# Design review: a nanobody against a DUF6291 domain-containing protein

## The target and the starting design

The target was a DUF6291 domain-containing protein from Dysosmobacter; the stretch used may be one domain of it. The binder was a nanobody. Every structure and every outcome below was computed, not measured: the verdicts on binding came from how a model scored the interface. Numbering runs sequentially along each chain, not by an antibody scheme.

Target sequence: MENLKKSFVVYLDAYPHVLTLTPEERGQLFTCLFWYAGNAAGREHPMDVTAAGAQCRELSPRALMCFYFMADAIARDTEKWGEKRKSYQRSAAKRLERRQAFQGPGVDVYPTKAEEKALLGD

Starting design: QVQLQESGGGLVQAGGSLRLSCAASGQIRSIIIMGWFRQAPGKEREFVALIFLKRGTQYYADSVQGRFTISRDNAETTVYLQMNSLKPEDTAVYYCAALPLSRRGGGHIELYWGQGTQVTVSS

A model of the two together, with the target as the first chain:
Amino acid sequence: MENLKKSFVVYLDAYPHVLTLTPEERGQLFTCLFWYAGNAAGREHPMDVTAAGAQCRELSPRALMCFYFMADAIARDTEKWGEKRKSYQRSAAKRLERRQAFQGPGVDVYPTKAEEKALLGD
Amino acid sequence: QVQLQESGGGLVQAGGSLRLSCAASGQIRSIIIMGWFRQAPGKEREFVALIFLKRGTQYYADSVQGRFTISRDNAETTVYLQMNSLKPEDTAVYYCAALPLSRRGGGHIELYWGQGTQVTVSS
């Protein structure tokens, strides 16, 4: 299963910190954030923020502090997204299970399109 | 606006321990992250550890993970770096840093730095 989360949020409270950076530093920071968010989402063993920062070796001290500030938020949002997905999957599984219990032997019970989407964590 | 004062550096033998302190004063309400960087002679300043003052979340460089611990006091004005199992390659000037949360449009807020404290680890 590849990365399932398609986006990450950049919060406005990061803007004053980004302003302290040169254009080159902003580009390096932006690239590191995209790379981290893509490696964090939907993975069984997501890369932690410390390991990600260590791989962004070109970041100046200012850019690296900004990276940790912003990547910490990405990590929290990714965790919340994953918990909501698991909860949704559990709810869909229970609805399907109740329908299956009602049908009796010899009847095929398939998930609906909505149930299938929820069970996959889409 | 924010002054940072490090203390606790010194000379220690390999395998030993030191505890660094960094006290923040001035307009400290805006500080959201405090941390430590270090610079060995002839090298660039490198990240060591940081802590989010309110939430307490900590991040460490790979080279110090498991050996160093960053913490804060209850007033969130002082951070500590407990350095255990010290190695000669930990020899450096250690700098405290603080990242403020600037108001929108407040443009010229820089990362605050202390003056540094020398840590020397002899073999």

The nanobody sat on a mostly helical face of the target. In CDR1, I32 and I33 lay against the target's F69, with I33 also reaching M65. In CDR2, L50 touched Y68, F52 covered F69 and D72, and R55 formed a salt bridge with D72 despite having the like-charged R76 nearby. Y59 packed against V49, Y68 and D72 and hydrogen-bonded to D72.

CDR3 brought L99 onto H17, M65 and F69, S102 onto P16, and L111 onto R62 and M65. The framework joined in as well: F37 and W113 met P61, and F47 met L64 and Y68. Each mutant below was built on the running best, which at first was this design.

## The CDR3 tip, CDR1 and the F69 patch

The first mutant paired G to P at position 106 with H to L at position 108, both near the tip of CDR3. Neither original residue had a lasting contact with the target. Predicted binding affinity following the two mutations turned out lower, and the running best was kept. P106 now met Y15 and L108 met T20, but the backbone hydrogen bond from the binder's Y60 to T50 was gone. One possible reason is that proline stiffened a loop rich in flexible glycine.

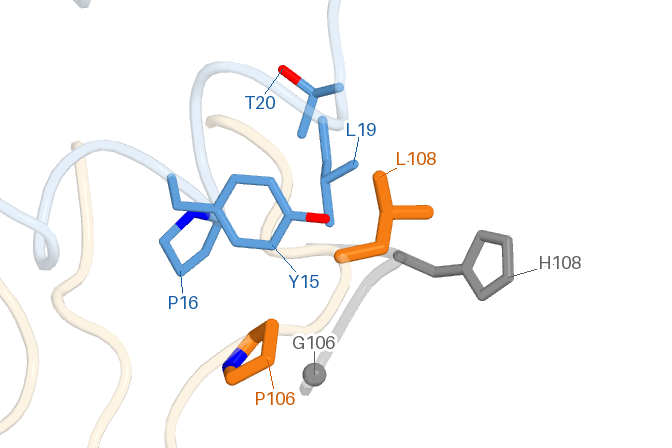
Close-up of G to P at position 106 and H to L at position 108, with the earlier side chains in gray, the new ones in orange and target residues Y15, P16, L19 and T20 in blue. Each close-up shows one of several predicted models, with close polar atoms joined by dashes; the discussion ignores those that don't recur across predictions.

The next mutant combined I to K at position 32 in CDR1 with G to L at position 107 in CDR3. I32 had packed against F69, while G107 had no lasting contact. Together, the mutations appeared strongly detrimental to binding in the model, so neither was carried forward. The new pose was too uncertain to read contacts from. Placing lysine's positive charge against aromatic, nonpolar F69 may have hurt, though the change at 107 could share the blame.

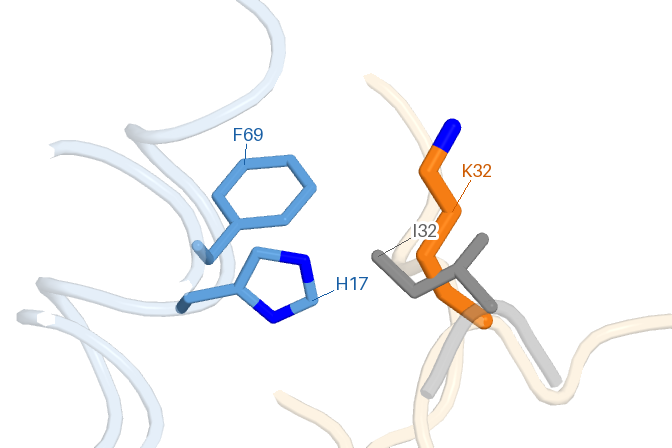
Close-up of I to K at position 32, with target residues H17 and F69.

A third mutant joined F to L at position 52 in CDR2 with I to S at position 109 in CDR3. F52 had packed on F69 and D72; I109 had only grazed T20. For this double variant, the predicted strength of binding grew by a large margin, and it became the running best.

L52 kept both of the old contacts. S109 packed on T20, paired with it backbone to backbone, and made a backbone hydrogen bond to R62. Elsewhere, I32 and I33 gained H17 and R55 gained a salt bridge with D13, while L99 let go of F69. The smaller leucine may have allowed a closer fit, but the two mutations were never separated.

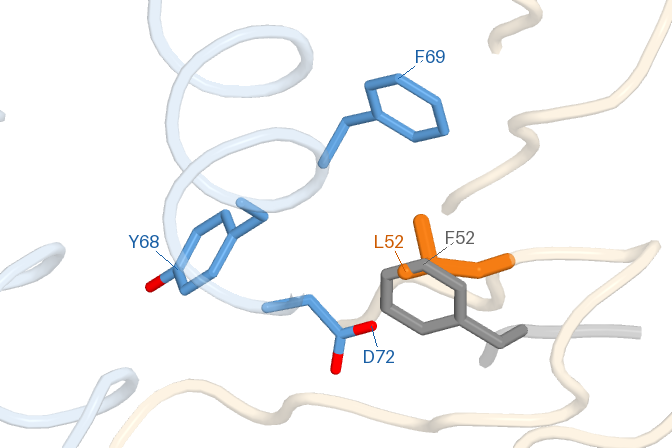
Close-up of F to L at position 52, with target residues Y68, F69 and D72.

## The CDR3 base and the H17 edge

Next came L to T at position 99 with H to L at position 108, both in CDR3. In the running best, L99 packed against H17, R62, M65 and C66, and H108 against T20, L21 and T22. Bearing both substitutions, the binder was predicted to bind the target far more weakly, and the running best stood.

T99 touched only M65, and L108 only T22. The backbone hydrogen bonds from P100 to H17 and between S109 and T20 also disappeared. Threonine's smaller side chain probably covered less of the surface, although the share owed to each mutation is unknown.

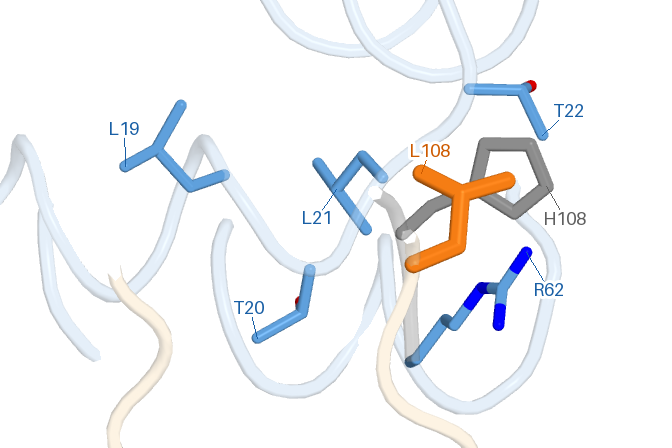
Close-up of H to L at position 108, with target residues L19, T20, L21, T22 and R62.

I to L at position 32 was then tried with R to H at position 104 in CDR3. I32 lay on H17 and F69, and R104 made only glancing contact with Y15 and L19. Benchmarked against the running best, the double variant ranked about equally for predicted binding, so the running best was left unchanged.

L32 held H17 but not F69, H104 gained a hydrogen bond to Y15, and P100 lost its backbone bond to H17. Isoleucine and leucine are alike in size and polarity, which may be why the exchange cost little.

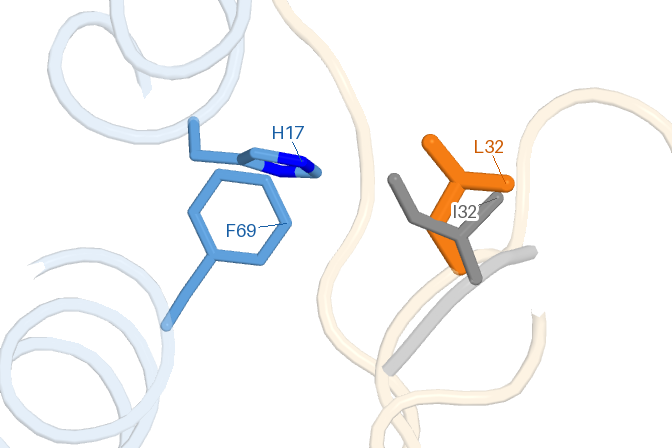
Close-up of I to L at position 32, with target residues H17 and F69.

## The CDR2 floor over M65, Y68 and F69

L to M at position 50 was a single mutation in CDR2. L50 packed on M65 and Y68. Predicted binding affinity following it turned out much lower, and leucine stayed.

M50 still reached M65 and Y68, so the change showed mostly in its surroundings. I32 and I33 lost F69, and L52 lost D72. L99 gained T20, and the binder's D62 hydrogen-bonded to T50 but came close to the like-charged D48. Methionine is longer and more flexible than leucine, and may have disturbed the packing nearby.

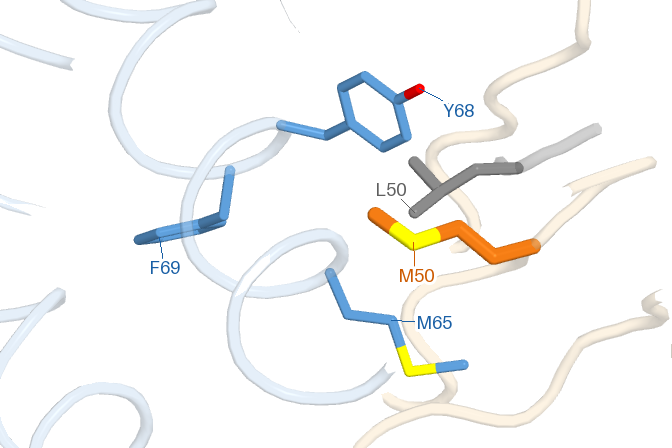
Close-up of L to M at position 50, with target residues M65, Y68 and F69.

Another mutant carried I to V at position 32 and L to H at position 52. I32 rested on H17 and F69, L52 on F69 and D72. The pair appeared highly detrimental to binding in the predictions, and was dropped. The model gave no pose firm enough to show new contacts. Both changes reduced nonpolar bulk or character beside F69, which may explain the loss, but the two effects cannot be told apart.

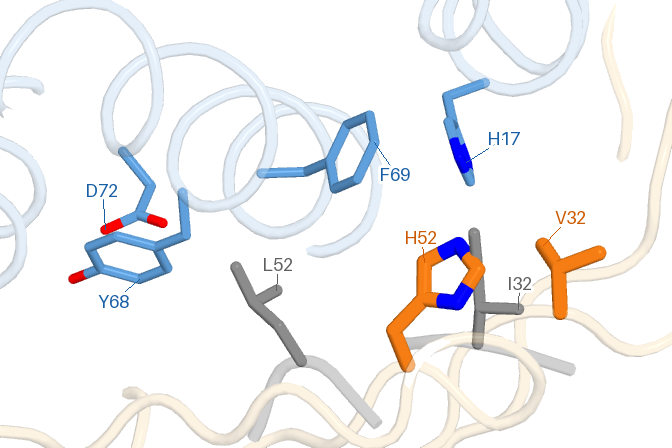
Close-up of L to H at position 52 and I to V at position 32, with target residues H17, Y68, F69 and D72.

## CDR3 against H17, P16 and R62

Back in CDR3, L to S at position 99 was combined with G to N at position 107. L99 had its nonpolar contacts with M65 and C66 and also touched H17 and R62; G107 merely brushed L19. For this variant, the predicted strength of binding persisted at about the same level, and the running best was retained.

S99 gave up the packing but hydrogen-bonded to H17, while N107 still only brushed L19. P100 lost its backbone bond to H17. The new polar contact may have offset part of the lost packing.

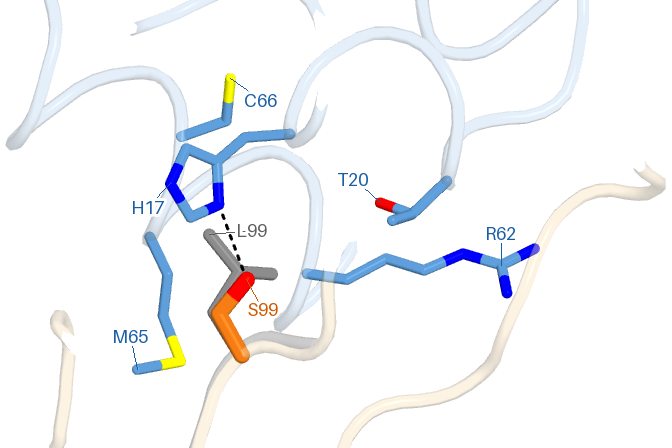
Close-up of L to S at position 99, with target residues H17, T20, R62, M65 and C66.

The following mutant put N at position 35 in place of G, in CDR1, and N at position 102 in place of S, in CDR3. G35 came only marginally near M65. S102 paired backbone to backbone with P16 and packed on L19 and T20. Bearing both substitutions, the binder was predicted to bind the target much less strongly, and neither was kept. No reliable pose emerged. Asparagine is bulkier than either residue it replaced, so crowding is plausible, at one site or both.

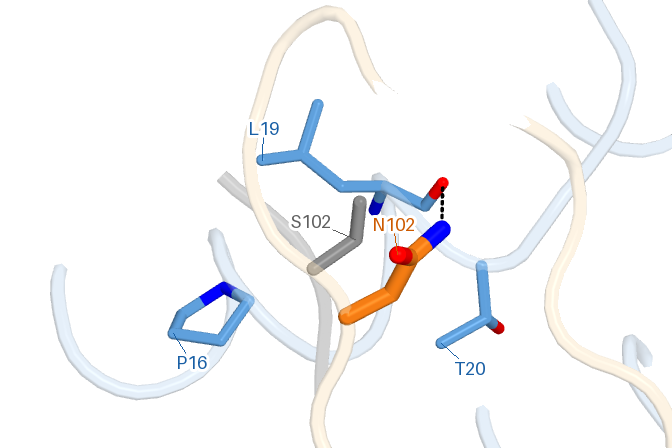
Close-up of S to N at position 102, with target residues P16, L19 and T20.

L to E at position 99 was tested alone, replacing the leucine that covered H17, R62, M65 and C66. Benchmarked against the running best, the variant ranked far lower for predicted binding, and L99 remained.

E99 hydrogen-bonded to H17 and packed on H17 and T20, but no longer met M65 or C66. H108 gained R62, while T57 lost its hydrogen bond to D72, P100 its backbone bond to H17, and L101 its packing on H17. Placing a negative charge beside a partly nonpolar surface was probably costly.

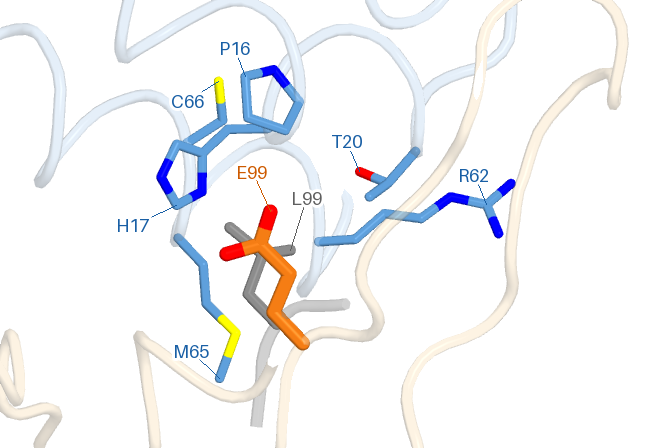
Close-up of L to E at position 99, with target residues P16, H17, T20, R62, M65 and C66.

Two neighbors late in CDR3 changed together next: E to Y at position 110 and L to Y at position 111. E110 formed a salt bridge with R62, and L111 packed on P61, R62 and M65. Predicted binding affinity following this pair turned out much lower, and both original residues stayed. The pose could not be trusted, so the replacement contacts are unknown. Two bulky aromatic rings may have been too much for the space, but the result does not show which one mattered.

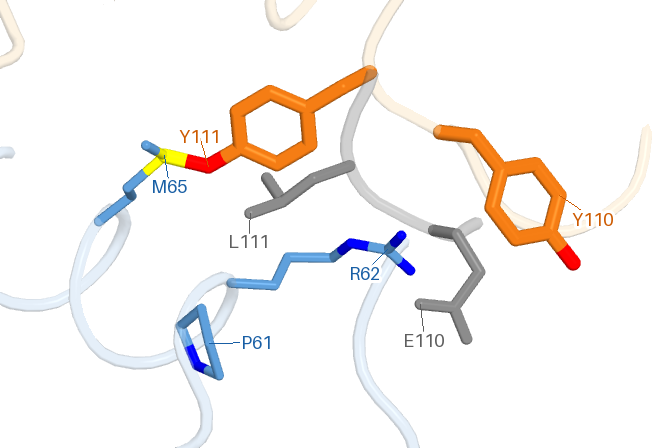
Close-up of L to Y at position 111 and E to Y at position 110, with target residues P61, R62 and M65.

E to Q at position 110 was then tried by itself, removing the charge behind the salt bridge with R62. The mutation appeared roughly inconsequential for predicted binding, and the running best carried on with glutamate. Q110 only skimmed R62. Glutamine is close to glutamate in size but uncharged, which suggests that the salt bridge contributed little overall.

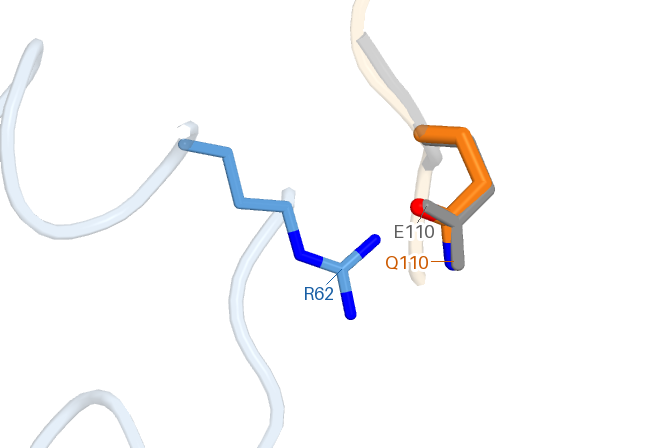
Close-up of E to Q at position 110, with target residue R62.

## CDR2 and its neighbors, from M65 to D72

Position 50 came up again with L to S, a single mutation of the leucine resting on M65 and Y68. For the variant, the predicted strength of binding shrank sharply, and L50 was kept. No dependable pose was available for the new residue. Serine is small and polar, so it probably left the nonpolar contact with M65 and Y68 unfilled.

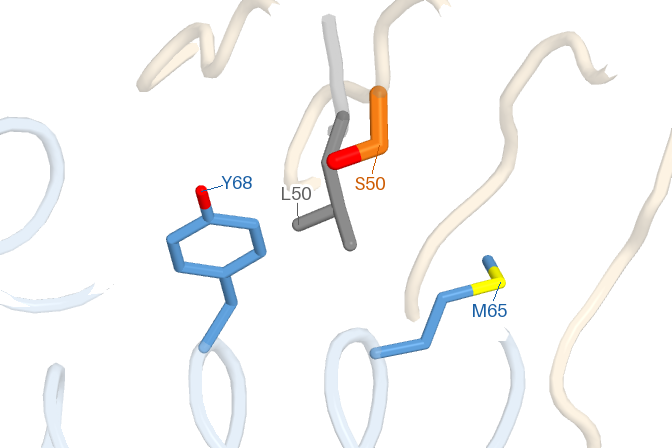
Close-up of L to S at position 50, with target residues M65 and Y68.

R to S at position 55 was also made alone. R55 formed salt bridges with D13 and D72, its side chain hydrogen-bonded to the backbone of F69, and it packed on F69, all with the like-charged R76 close by. Bearing the substitution, the binder was predicted to bind the target far less strongly, and arginine stayed. The model's pose was too unsure to show what S55 did. Serine has no charge to offer the two aspartates, which is the likeliest reason.

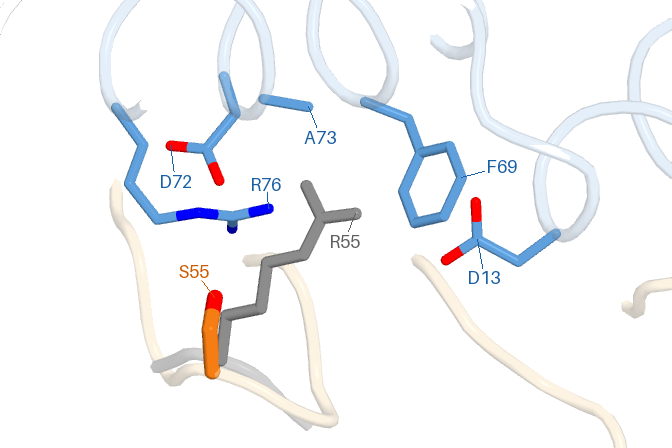
Close-up of R to S at position 55, with the variant laid onto the earlier design's pose and target residues D13, F69, D72, A73 and R76.

L to Q at position 99 followed, again replacing the leucine over H17, R62, M65 and C66. Benchmarked against the running best, this variant ranked about equally for predicted binding, so leucine was retained. Q99 packed on H17 and hydrogen-bonded to T20. Glutamine is polar but neutral, so it could trade packing for a hydrogen bond without bringing in glutamate's charge.

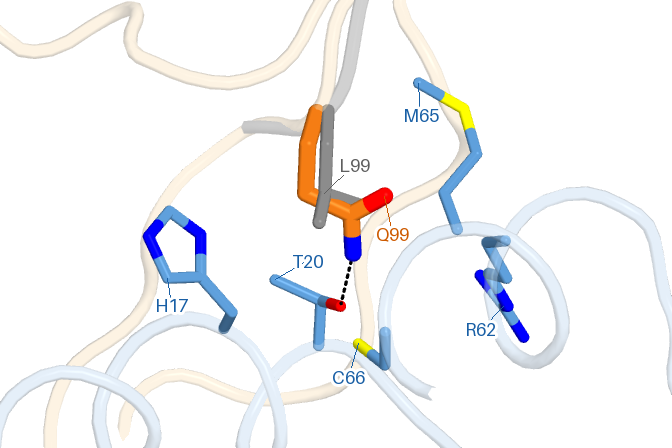
Close-up of L to Q at position 99, with target residues H17, T20, R62, M65 and C66.

A further mutant paired T to I at position 57 in CDR2 with G to A at position 107 in CDR3. T57 hydrogen-bonded to D72 and packed on it; G107 only brushed L19. Predicted binding affinity following the two mutations turned out much lower, and neither was adopted.

I57 made slight contact with D72, and A107 had no lasting contact. R55 also lost its salt bridge with D13 and its contacts with F69. Isoleucine cannot replace threonine's side-chain hydrogen bond to an acidic residue, a probable part of the loss, though A107 was present too.

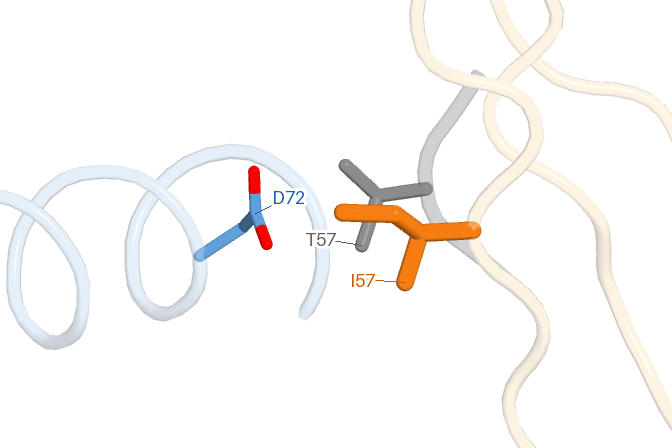
Close-up of T to I at position 57, with target residue D72.

L to W at position 50 was another single mutation of the leucine on M65 and Y68. It appeared severely detrimental to binding in the model, and L50 stayed in place. Once more, the pose was too uncertain to interpret. Tryptophan is much larger than leucine and may simply not have fitted.

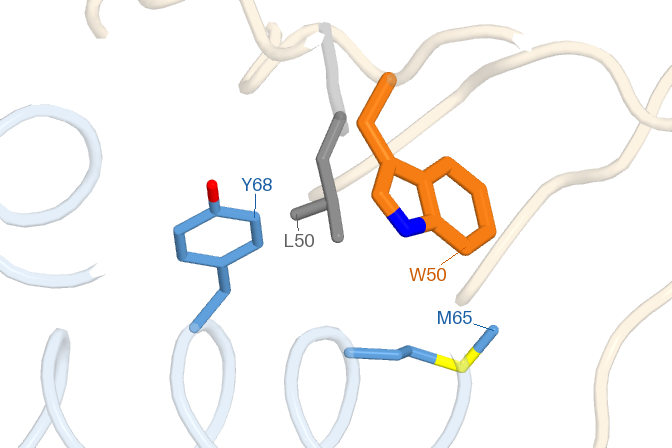
Close-up of L to W at position 50, with target residues M65 and Y68.

## The CDR3 stretch beside T20

S to M at position 109 was made alone. S109 packed on T20, paired with it backbone to backbone, and made a backbone hydrogen bond to R62. For the variant, the predicted strength of binding grew clearly, and it became the running best.

M109 kept the same set of contacts, so they do not explain the gain. Methionine's larger, nonpolar side chain may have buried more surface, but that is only a guess.

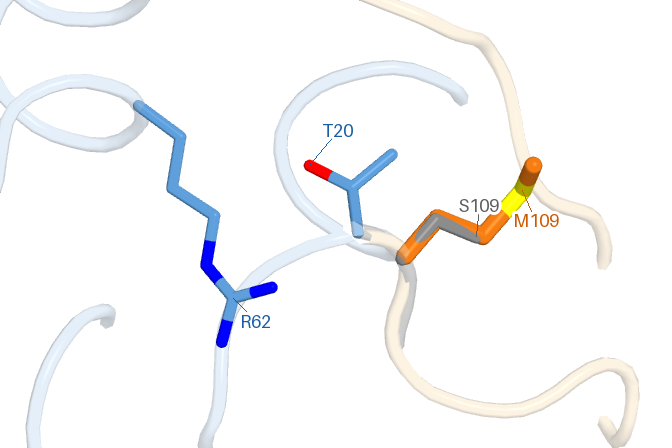
Close-up of S to M at position 109, with target residues T20 and R62.

That mutant finished as the overall best. It differed from the starting design by L at position 52 and M at position 109, and its predicted binding was far stronger.

Final design: QVQLQESGGGLVQAGGSLRLSCAASGQIRSIIIMGWFRQAPGKEREFVALILLKRGTQYYADSVQGRFTISRDNAETTVYLQMNSLKPEDTAVYYCAALPLSRRGGGHMELYWGQGTQVTVSS

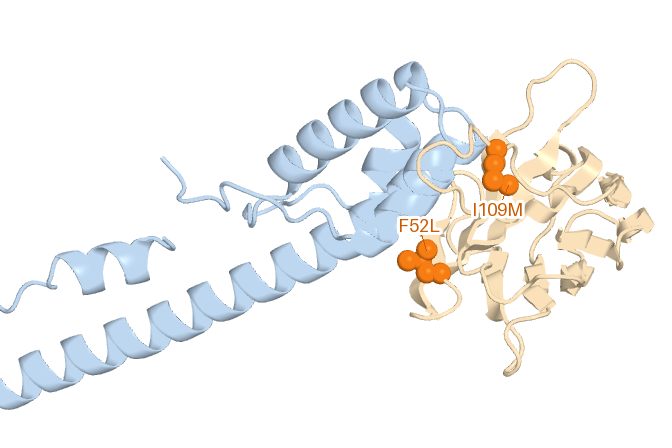
The whole final complex, with the target in pale blue, the binder in pale orange and the side chains that differ from the start shown as orange spheres.

## What this target wants from a binder

The predictions favor a nonpolar center with charge at its edge. At position 50, facing M65 and Y68, they favor leucine specifically: methionine, serine and tryptophan each did much worse alone. At position 52, leucine over F69 and D72 belonged to the best designs, while histidine appeared in a failing pair; neither change was tested alone. Position 32, near H17 and F69, seems to suit isoleucine or leucine. Lysine and valine there both came with large predicted losses, but always with a second mutation.

Beside D13 and D72, the predictions favor a positive charge, and arginine at position 55 is the clearest case. Threonine at position 57 is worth keeping for its hydrogen bond to D72, though the evidence against isoleucine is shared with A107.

Position 99, against H17, is more forgiving. Leucine and glutamine performed about equally, as did serine alongside N107, but glutamate should be avoided. Threonine's poor result came with L108, a mutation that was never isolated and appeared only in weaker pairs.

At position 109, beside T20 and R62, methionine was favored over serine; it was never compared directly with the original isoleucine. At position 110, the salt bridge to R62 seems dispensable, since glutamine served about as well as glutamate. Tyrosines at 110 and 111 together are best avoided, as are asparagines at 35 and 102 together. Y59, F47, F37 and W113 also line the modelled interface, but none was varied, so their importance remains open.